A minibinder against a Marinimicrobia translation initiation factor

The target was a translation initiation factor from a Marinimicrobia bacterium, possibly a single domain of it.

Target sequence: MMNNNRSNIVYSTHPEFSAEPTEREAPGINKTQDLRVHLDRRGGGKIVTIVRGYKGNKQDLNALGKLLRKKCGVGGSVKDHEILVQGNVRDKVLTILIKKGFSAKPSGG

Starting binder: SFDYAALTIIDTIENDEGLPFYEVLFYDKNGNILGSMMLGENDPYYDDFKRMVEESPEEAVRMLERILA

Structure prediction before any mutation:
């Protein structure tokens, strides 16, 4: 009822698969990373920022993607072992990644 | 293309300077997380997605699949 930080499942195709939300901080870096951050132009004039080259498991990748999207204040996705951040936010993503200790470079162009 | 076996849509409300958003988790057939999406108020699809989740979740899923394509 009250306005607190809340997460509610509003639809599920397989409710028994709902892993309990693990509040997982962005991953500790267990492997050397060489991340590449691309600007990708999609159909319809859309621009997205894509992070490639992550070395680690999917749960950690998902946590990093969530962090980037929340800090940029935009939507996006994690799929195919890549993080997509909506919009032309490559510089902001690079800044966040470098602050977190990742080796990251712009790519594309 | 993005192959998944199941999904869960989560409505998240933040109480500070955060914005409300939907989180969608995608799973393989064994229940392992494959990926995710987030749609917030700044996404052009947000209002339509919010309405669809309430009225026709299956249509909301089709919208997600178009976005991911």
């Amino acid at each position: 009822m009250m306005n607190n930080n809340r997460s509610n499942i509003v639809y599920s195709t397989h409710p028994e698969f709902s892993a309990e939300p693990t509040e997982r901080e962005a991953p500790g870096i267990n492997k050397t990373q060489d991340l590449r951050v691309h600007l990708d132009r999609r159909g319809g004039g859309k621009i997205v920022t894509i992070v490639r080259g992550y070395k680690g498991n999917k749960q950690d990748l998902n946590a990093l993607g969530k962090l980037l999207r929340k800090k940029c204040g935009v939507g996006g996705s994690v799929k195919d072992h890549e993080i997509l951040v909506q919009g032309n936010v490559r510089d902001k993503v690079l800044t966040i990644l470098i602050k977190k200790g990742f080796s990251a470079k712009p790519s594309g162009g | 293309s993005f192959d998944y076996a199941a999904l869960t849509i989560i409505d998240t409300i933040e109480n500070d300077e955060g914005l409300p958003f939907y989180e969608v988790l995608f799973y393989d057939k064994n229940g392992n997380i494959l990926g995710s999406m987030m749609l917030g108020e700044n996404d052009p699809y947000y209002d339509d997605f919010k309405r669809m989740v309430e009225e026709s979740p299956e249509e909301a899923v089709r919208m997600l699949e178009r976005i991911l394509a």

All structures and binding effects here were predicted, not measured, and may be mistaken.

The first step, D11L/S36Y, was a large predicted loss for binding. Binder D11, in the first strand, had paired its backbone with target N8, while S36, in the third strand, had paired with target V78 and hydrogen-bonded to N62 and R69. The variant could not be placed reliably on the target. Tyrosine may have been too bulky for the serine's site, though the substitutions were not separated.

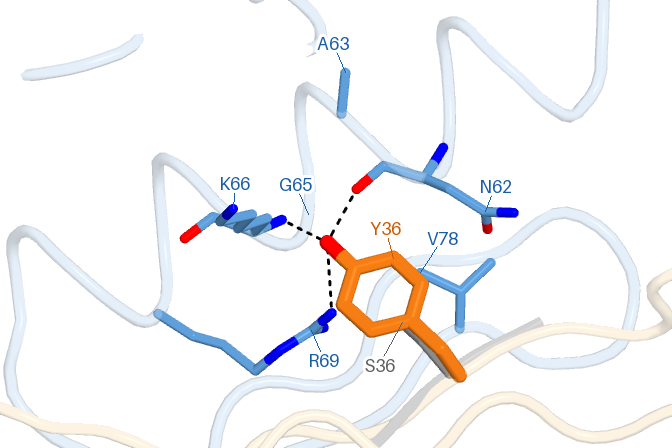
Binder S36Y near target N62, K66, R69 and V78, with the old side chain gray, the new one orange and target residues blue. These views use one predicted model apiece and draw its polar contacts as dashes; the description keeps to bonds found in a majority of the models.

The predicted affinity conferred by F2L/P57E trailed that of the working design, still the starting sequence. Leucine kept the binder's loop contact with target K79, but position 57, in the second helix, moved from target Y11 to I9. The binder shifted, and its A5 replaced L7 in backbone pairing with target T13. Either substitution could have caused this slip.

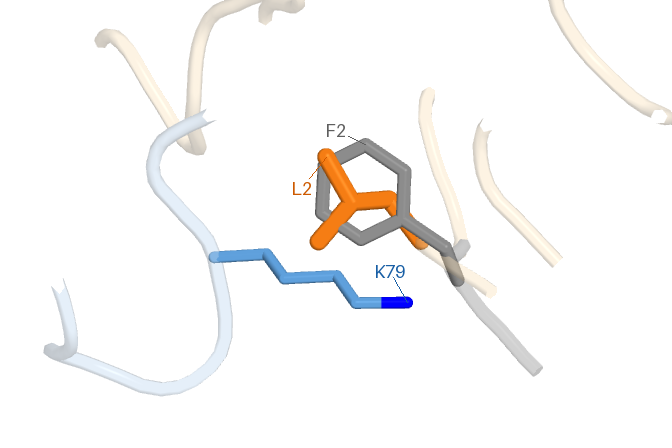
F2L beside target K79, with the old binder laid onto the new pose.

Introduced into this binder, D11T/L68Y was a large predicted improvement, and the variant became the working design. Threonine, a residue well suited to strands, kept the backbone pairing with target N8 and added contact with V10. In the binder's second helix, L68 had rested against target K79 and bonded to it through the backbone. Tyrosine instead lay across target G75, G76, S77 and Q86 and hydrogen-bonded to the G76 backbone. Glycines leave the main chain exposed, which plausibly suited a flat ring with a polar tip. Binder S1 also gained a bond to target K79, and binder E58 one to target Y11. Neither substitution could take sole credit.

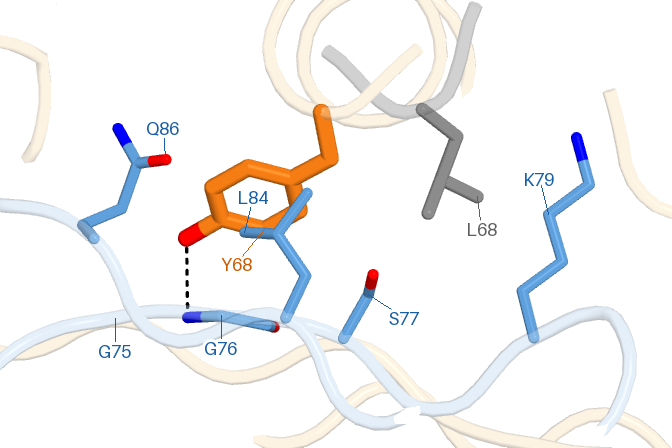
L68Y among target G75, G76, S77, K79 and Q86.

With E23K, the binder was predicted to bind far more weakly than the working design. Binder E23, in the second strand, had lain against target K66 and formed a salt bridge with it. No dependable arrangement emerged for the lysine variant, probably because that attraction had been removed and like charges brought together.

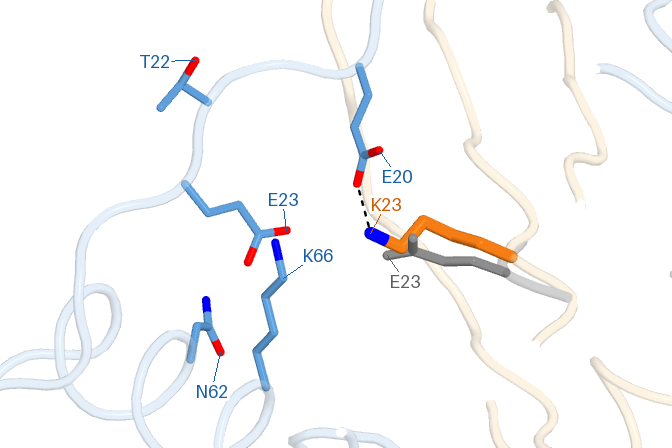
Binder E23K near target N62 and K66.

The computed verdict on S36L was reduced binding. Leucine kept the backbone pairing with target V78 and touched N62, K66 and V78, but gave up the serine's hydrogen bond to N62. Binder Y68 also lost its bond to target G76. Added nonpolar contact apparently did not make up for losing a small polar side chain here.

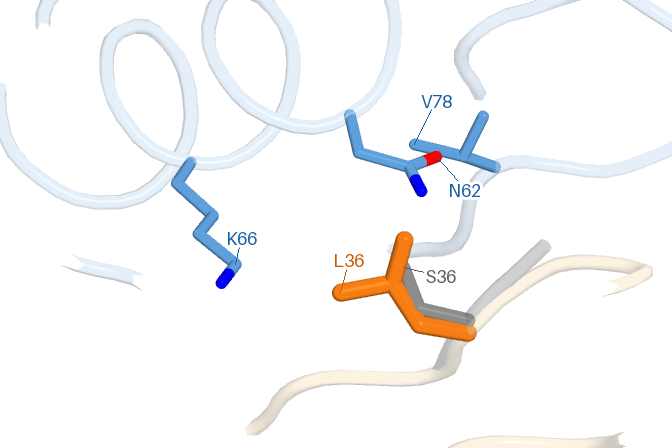
S36L against target N62, K66 and V78.

E58K was predicted to be binding-neutral and was not retained. The glutamate, in the binder's second helix, had touched target Y11 and hydrogen-bonded to it, whereas lysine only grazed Y11 and T13. That hydrogen bond therefore seemed to be worth little.

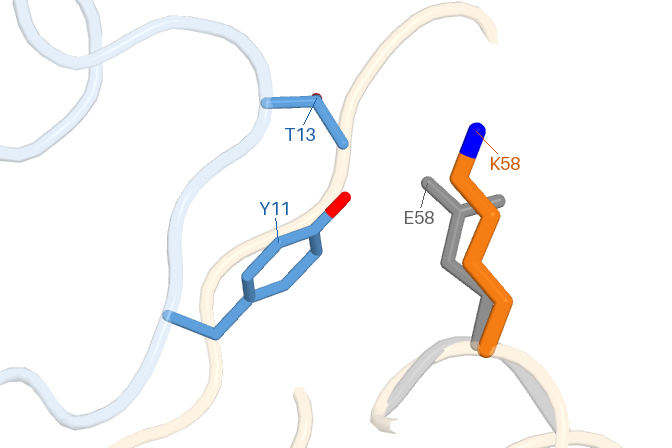
E58K near target Y11 and T13.

The modelled affinity conferred by D28I fell far below that of the working design, and the binder's position became uncertain. Binder D28, in a loop, had merely brushed target F17, so its contacts did not explain the result. Aspartate often stabilizes turns, and the damage may have been to the binder's own shape.

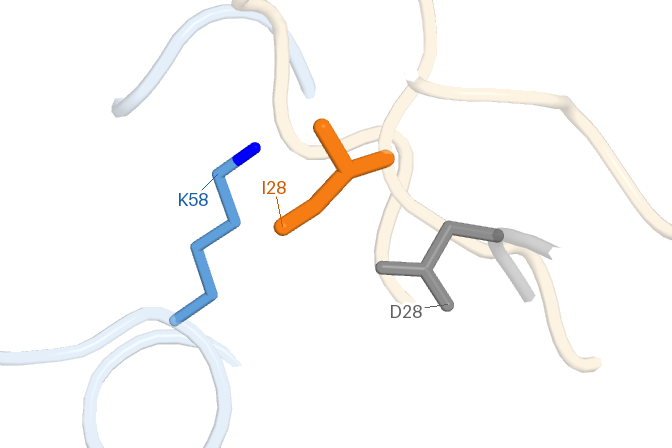
D28I near target K58, with the variant laid onto the earlier design's pose.

Introduced together, E23I/L34A were a severe predicted setback, leaving no trustworthy model of the complex. Binder L34, in the third strand, had made only glancing contact with target K58, while E23 had supplied the salt bridge to K66. Loss of the charge was the likelier cause, given E23K, but the shortened side chain at 34 could have contributed.

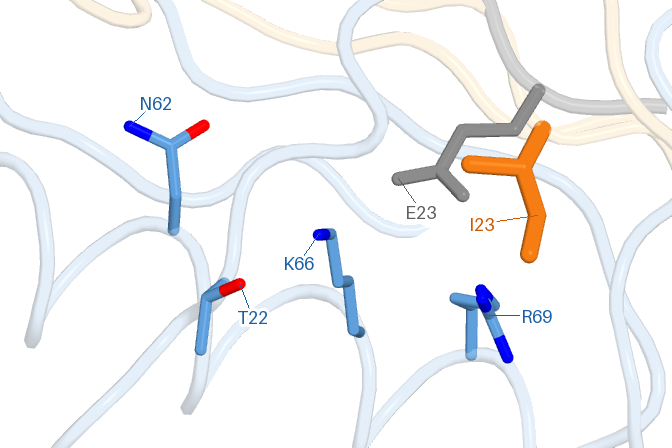
E23I near target N62, K66 and R69.

With D43F, the binder likely stood far below the working design in affinity. The aspartate, in a binder loop, had hydrogen-bonded to the backbone of target G75, and phenylalanine found no lasting partner. Binder S1 and F2 also lost their contacts with target K79, while binder Y68 formed new bonds to target V78 and K79. The ring seemed to have unsettled the interface well beyond its own site.

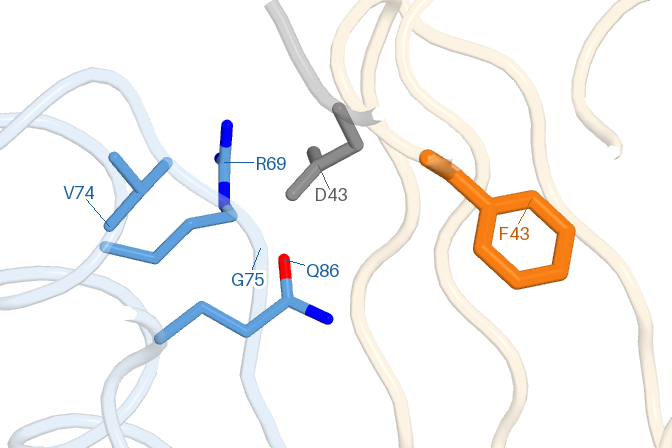
D43F near target R69, V74, G75 and Q86.

The predicted verdict on A69G was weaker binding. The binder's terminal alanine had made a backbone hydrogen bond to target R42, whereas glycine only skimmed K79. Neighboring binder Y68 lost its bond to target G76 and its contact with S77. A more flexible chain end may have loosened the tyrosine.

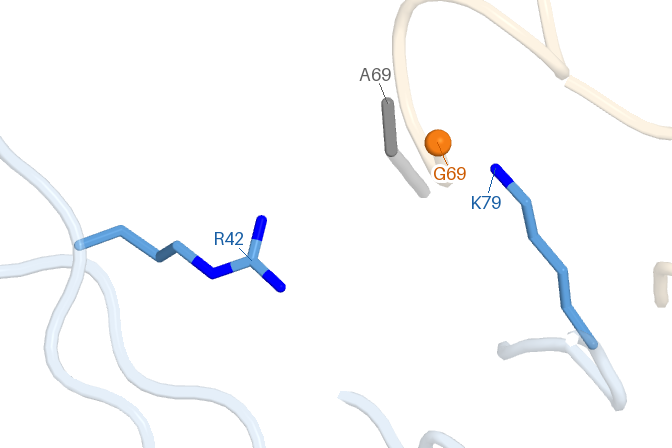
A69G near target R42 and K79.

G40P was a predicted gain for binding and was carried forward. Glycine, in the binder's third strand, had made no persistent target contact, but proline settled against target V74 and G75. Its ring offered nonpolar surface and probably stiffened the backbone as well. Binder I10 regained contact with target S7, while binder D43 lost its bond to target G75. That bond was thus dispensable here, suggesting that its loss alone did not account for the D43F result.

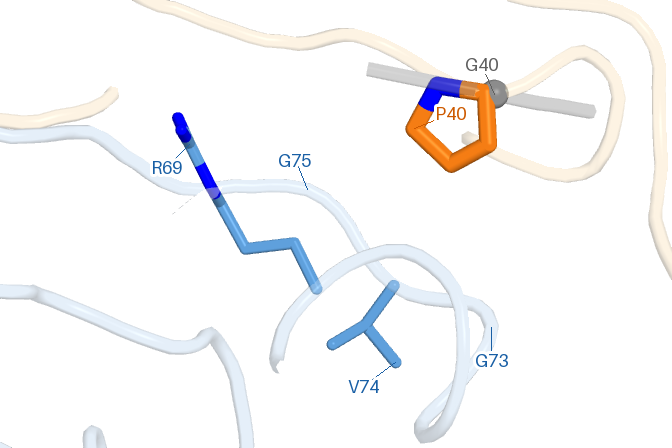
G40P beside target G73, V74 and G75.

The computed affinity conferred by A6S/E14T roughly equaled that of the working design, which was kept. Serine, in the binder's first strand, touched target H14 as alanine had. Threonine, in the following loop, preserved the hydrogen bond to target N5 but lost the salt bridge to K70. Unlike the bridge to K66, this one appeared expendable.

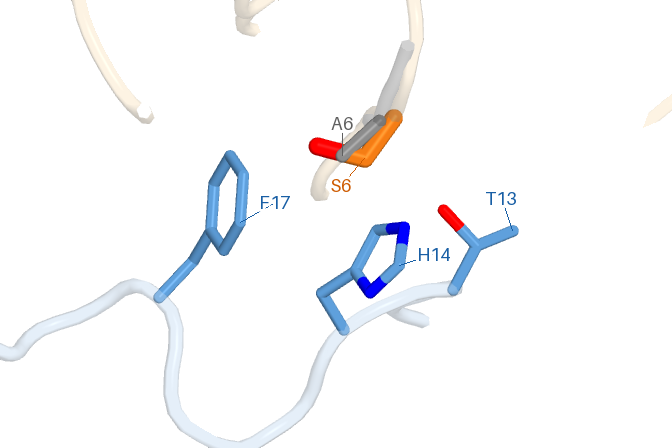
A6S near target T13, H14 and F17.

Introduced into the working design, T12V/E23A was a major predicted setback. Binder T12, in the first strand, had hydrogen-bonded to target S7, and valine, similar in shape but lacking the hydroxyl, scarcely reached R6 and S7. Alanine at 23 left target K66 without its salt bridge. Bonds from binder N42 to target G73 and from binder A69 to target R42 also disappeared. The result matched the other replacements of E23, leaving the cost of T12V unknown.

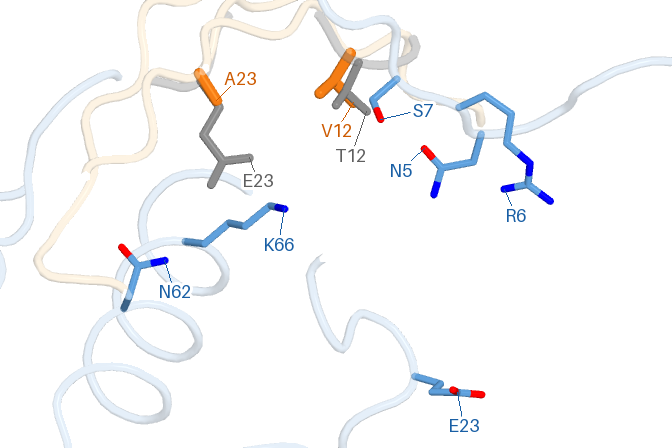
Binder T12V/E23A near target R6, S7, N62 and K66.

With I13Q, the binder was expected to bind less well than the working design. Both residues paired with target R6 through the backbone, and binder L7 even gained contact with target T13, so the contacts offered no explanation. Branched, nonpolar isoleucine may have supported the binder's first strand better.

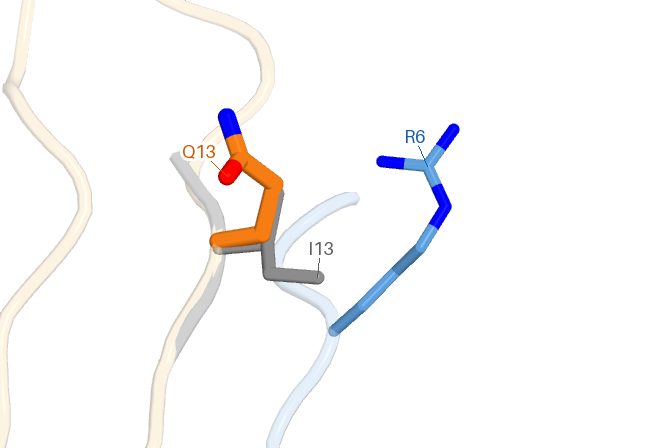
I13Q beside target R6.

The modelled verdict on A6Y/T11Q was essentially unchanged binding, and the pair was not kept. Binder position 6 still touched target H14 despite its much larger side chain. Glutamine at 11 kept the backbone pairing with target N8 but lost contact with V10. Unless the effects canceled, both positions were tolerant, which hinted that Y68 had mattered more in the earlier D11T/L68Y gain.

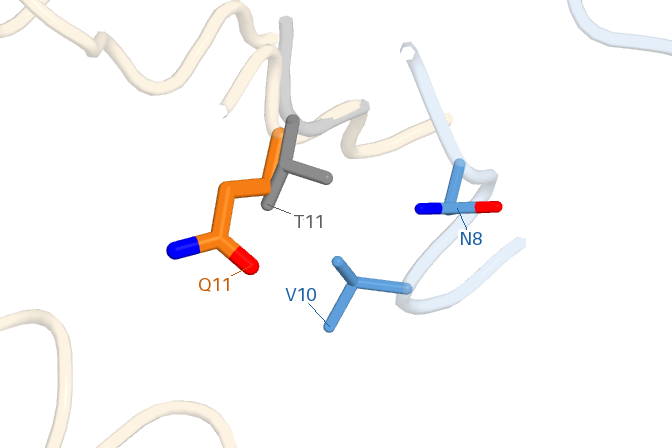
T11Q near target N8 and V10.

S36R was a large predicted loss for binding, with no credible placement of the binder. In the working design, binder S36 had hydrogen-bonded to target N62 and R69 and paired with the V78 backbone. Arginine brought bulk and positive charge close to target R69. Together with the tyrosine and leucine variants, this suggested a site with room for little more than serine.

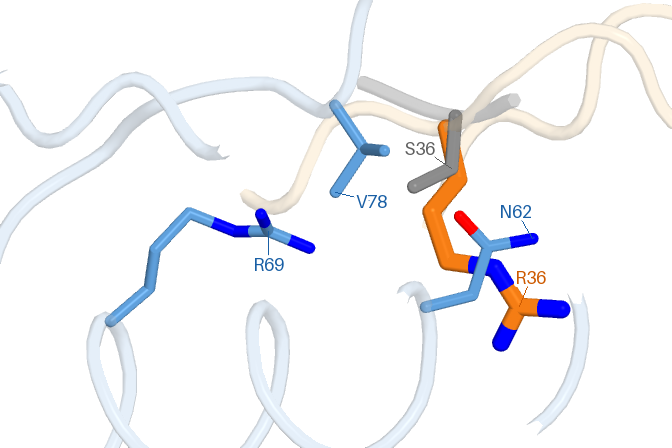
S36R near target N62, R69 and V78.

The predicted affinity conferred by M38Q fell well short of that of the working design. Methionine, in the binder's third strand, had lain against target R69 and K70. Glutamine kept the R69 contact and the backbone pairing with G76 but lost K70. Binder F21 also lost contact with target K66 and K70, and binder E23 no longer nestled against K66. Lysine and arginine have long hydrocarbon stems, which methionine presumably covered better than a polar amide could.

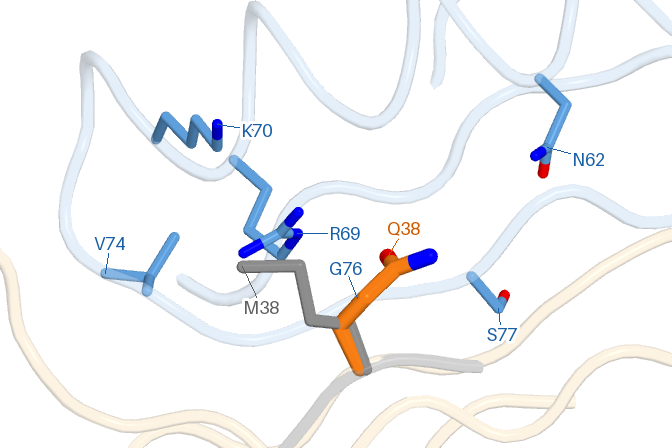
M38Q near target R69, K70 and G76.

Introduced into this binder, E54K/Y68L was a predicted setback. Position 54, in the binder's first helix, had no stable target contact in either form. Leucine at 68 still touched target G76 and Q86 and made a backbone bond to S77, but lost the tyrosine's coverage of G75 and S77 and its bond to G76. Binder F21 also parted from target K70. The missing tyrosine was the more obvious cause, although the charge reversal at 54 could not be excluded.

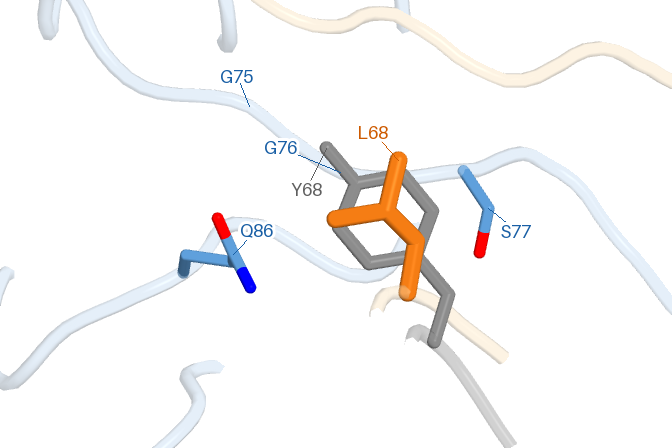
Y68L among target G75, G76, S77 and Q86.

The best design overall carried D11T/G40P/L68Y. It was predicted to bind far better than the starting binder, with a confidently modelled interface.

Final binder: SFDYAALTIITTIENDEGLPFYEVLFYDKNGNILGSMMLPENDPYYDDFKRMVEESPEEAVRMLERIYA

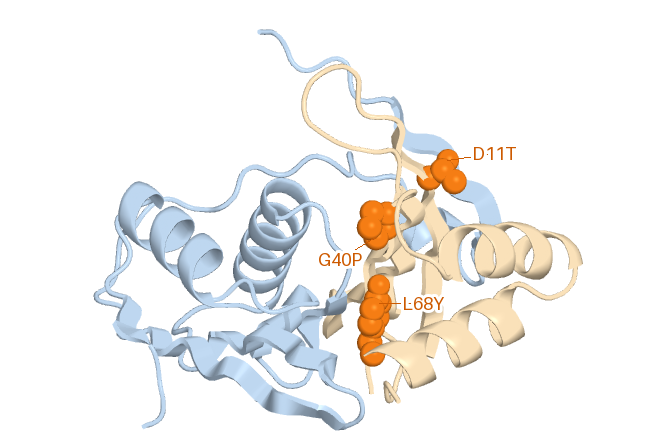
The final complex, with the target pale blue, the binder pale orange and side chains that differ from the start as orange spheres.

For this target, the predictions favored a binder built on backbone pairing, with its first strand running along target R6 to T13 and its third meeting target G76 and V78. Around the target's basic helix, they favored glutamate at binder 23 for target K66, a small polar serine at 36 for target N62 and R69, and nonpolar methionine at 38 for the stems of target R69 and K70. The target's glycine-rich stretch from V74 to S77 was best covered by proline at binder 40 and, on evidence from paired substitutions, tyrosine at 68.

The predictions disfavored removing the charge at binder 23, enlarging 36 or putting a polar amide at 38. They also disfavored isoleucine for D28, phenylalanine for D43, glutamine for I13 and glycine for A69, all positions that may help hold the binder in shape. Binder positions 6, 11, 14 and 58 appeared to leave the most freedom.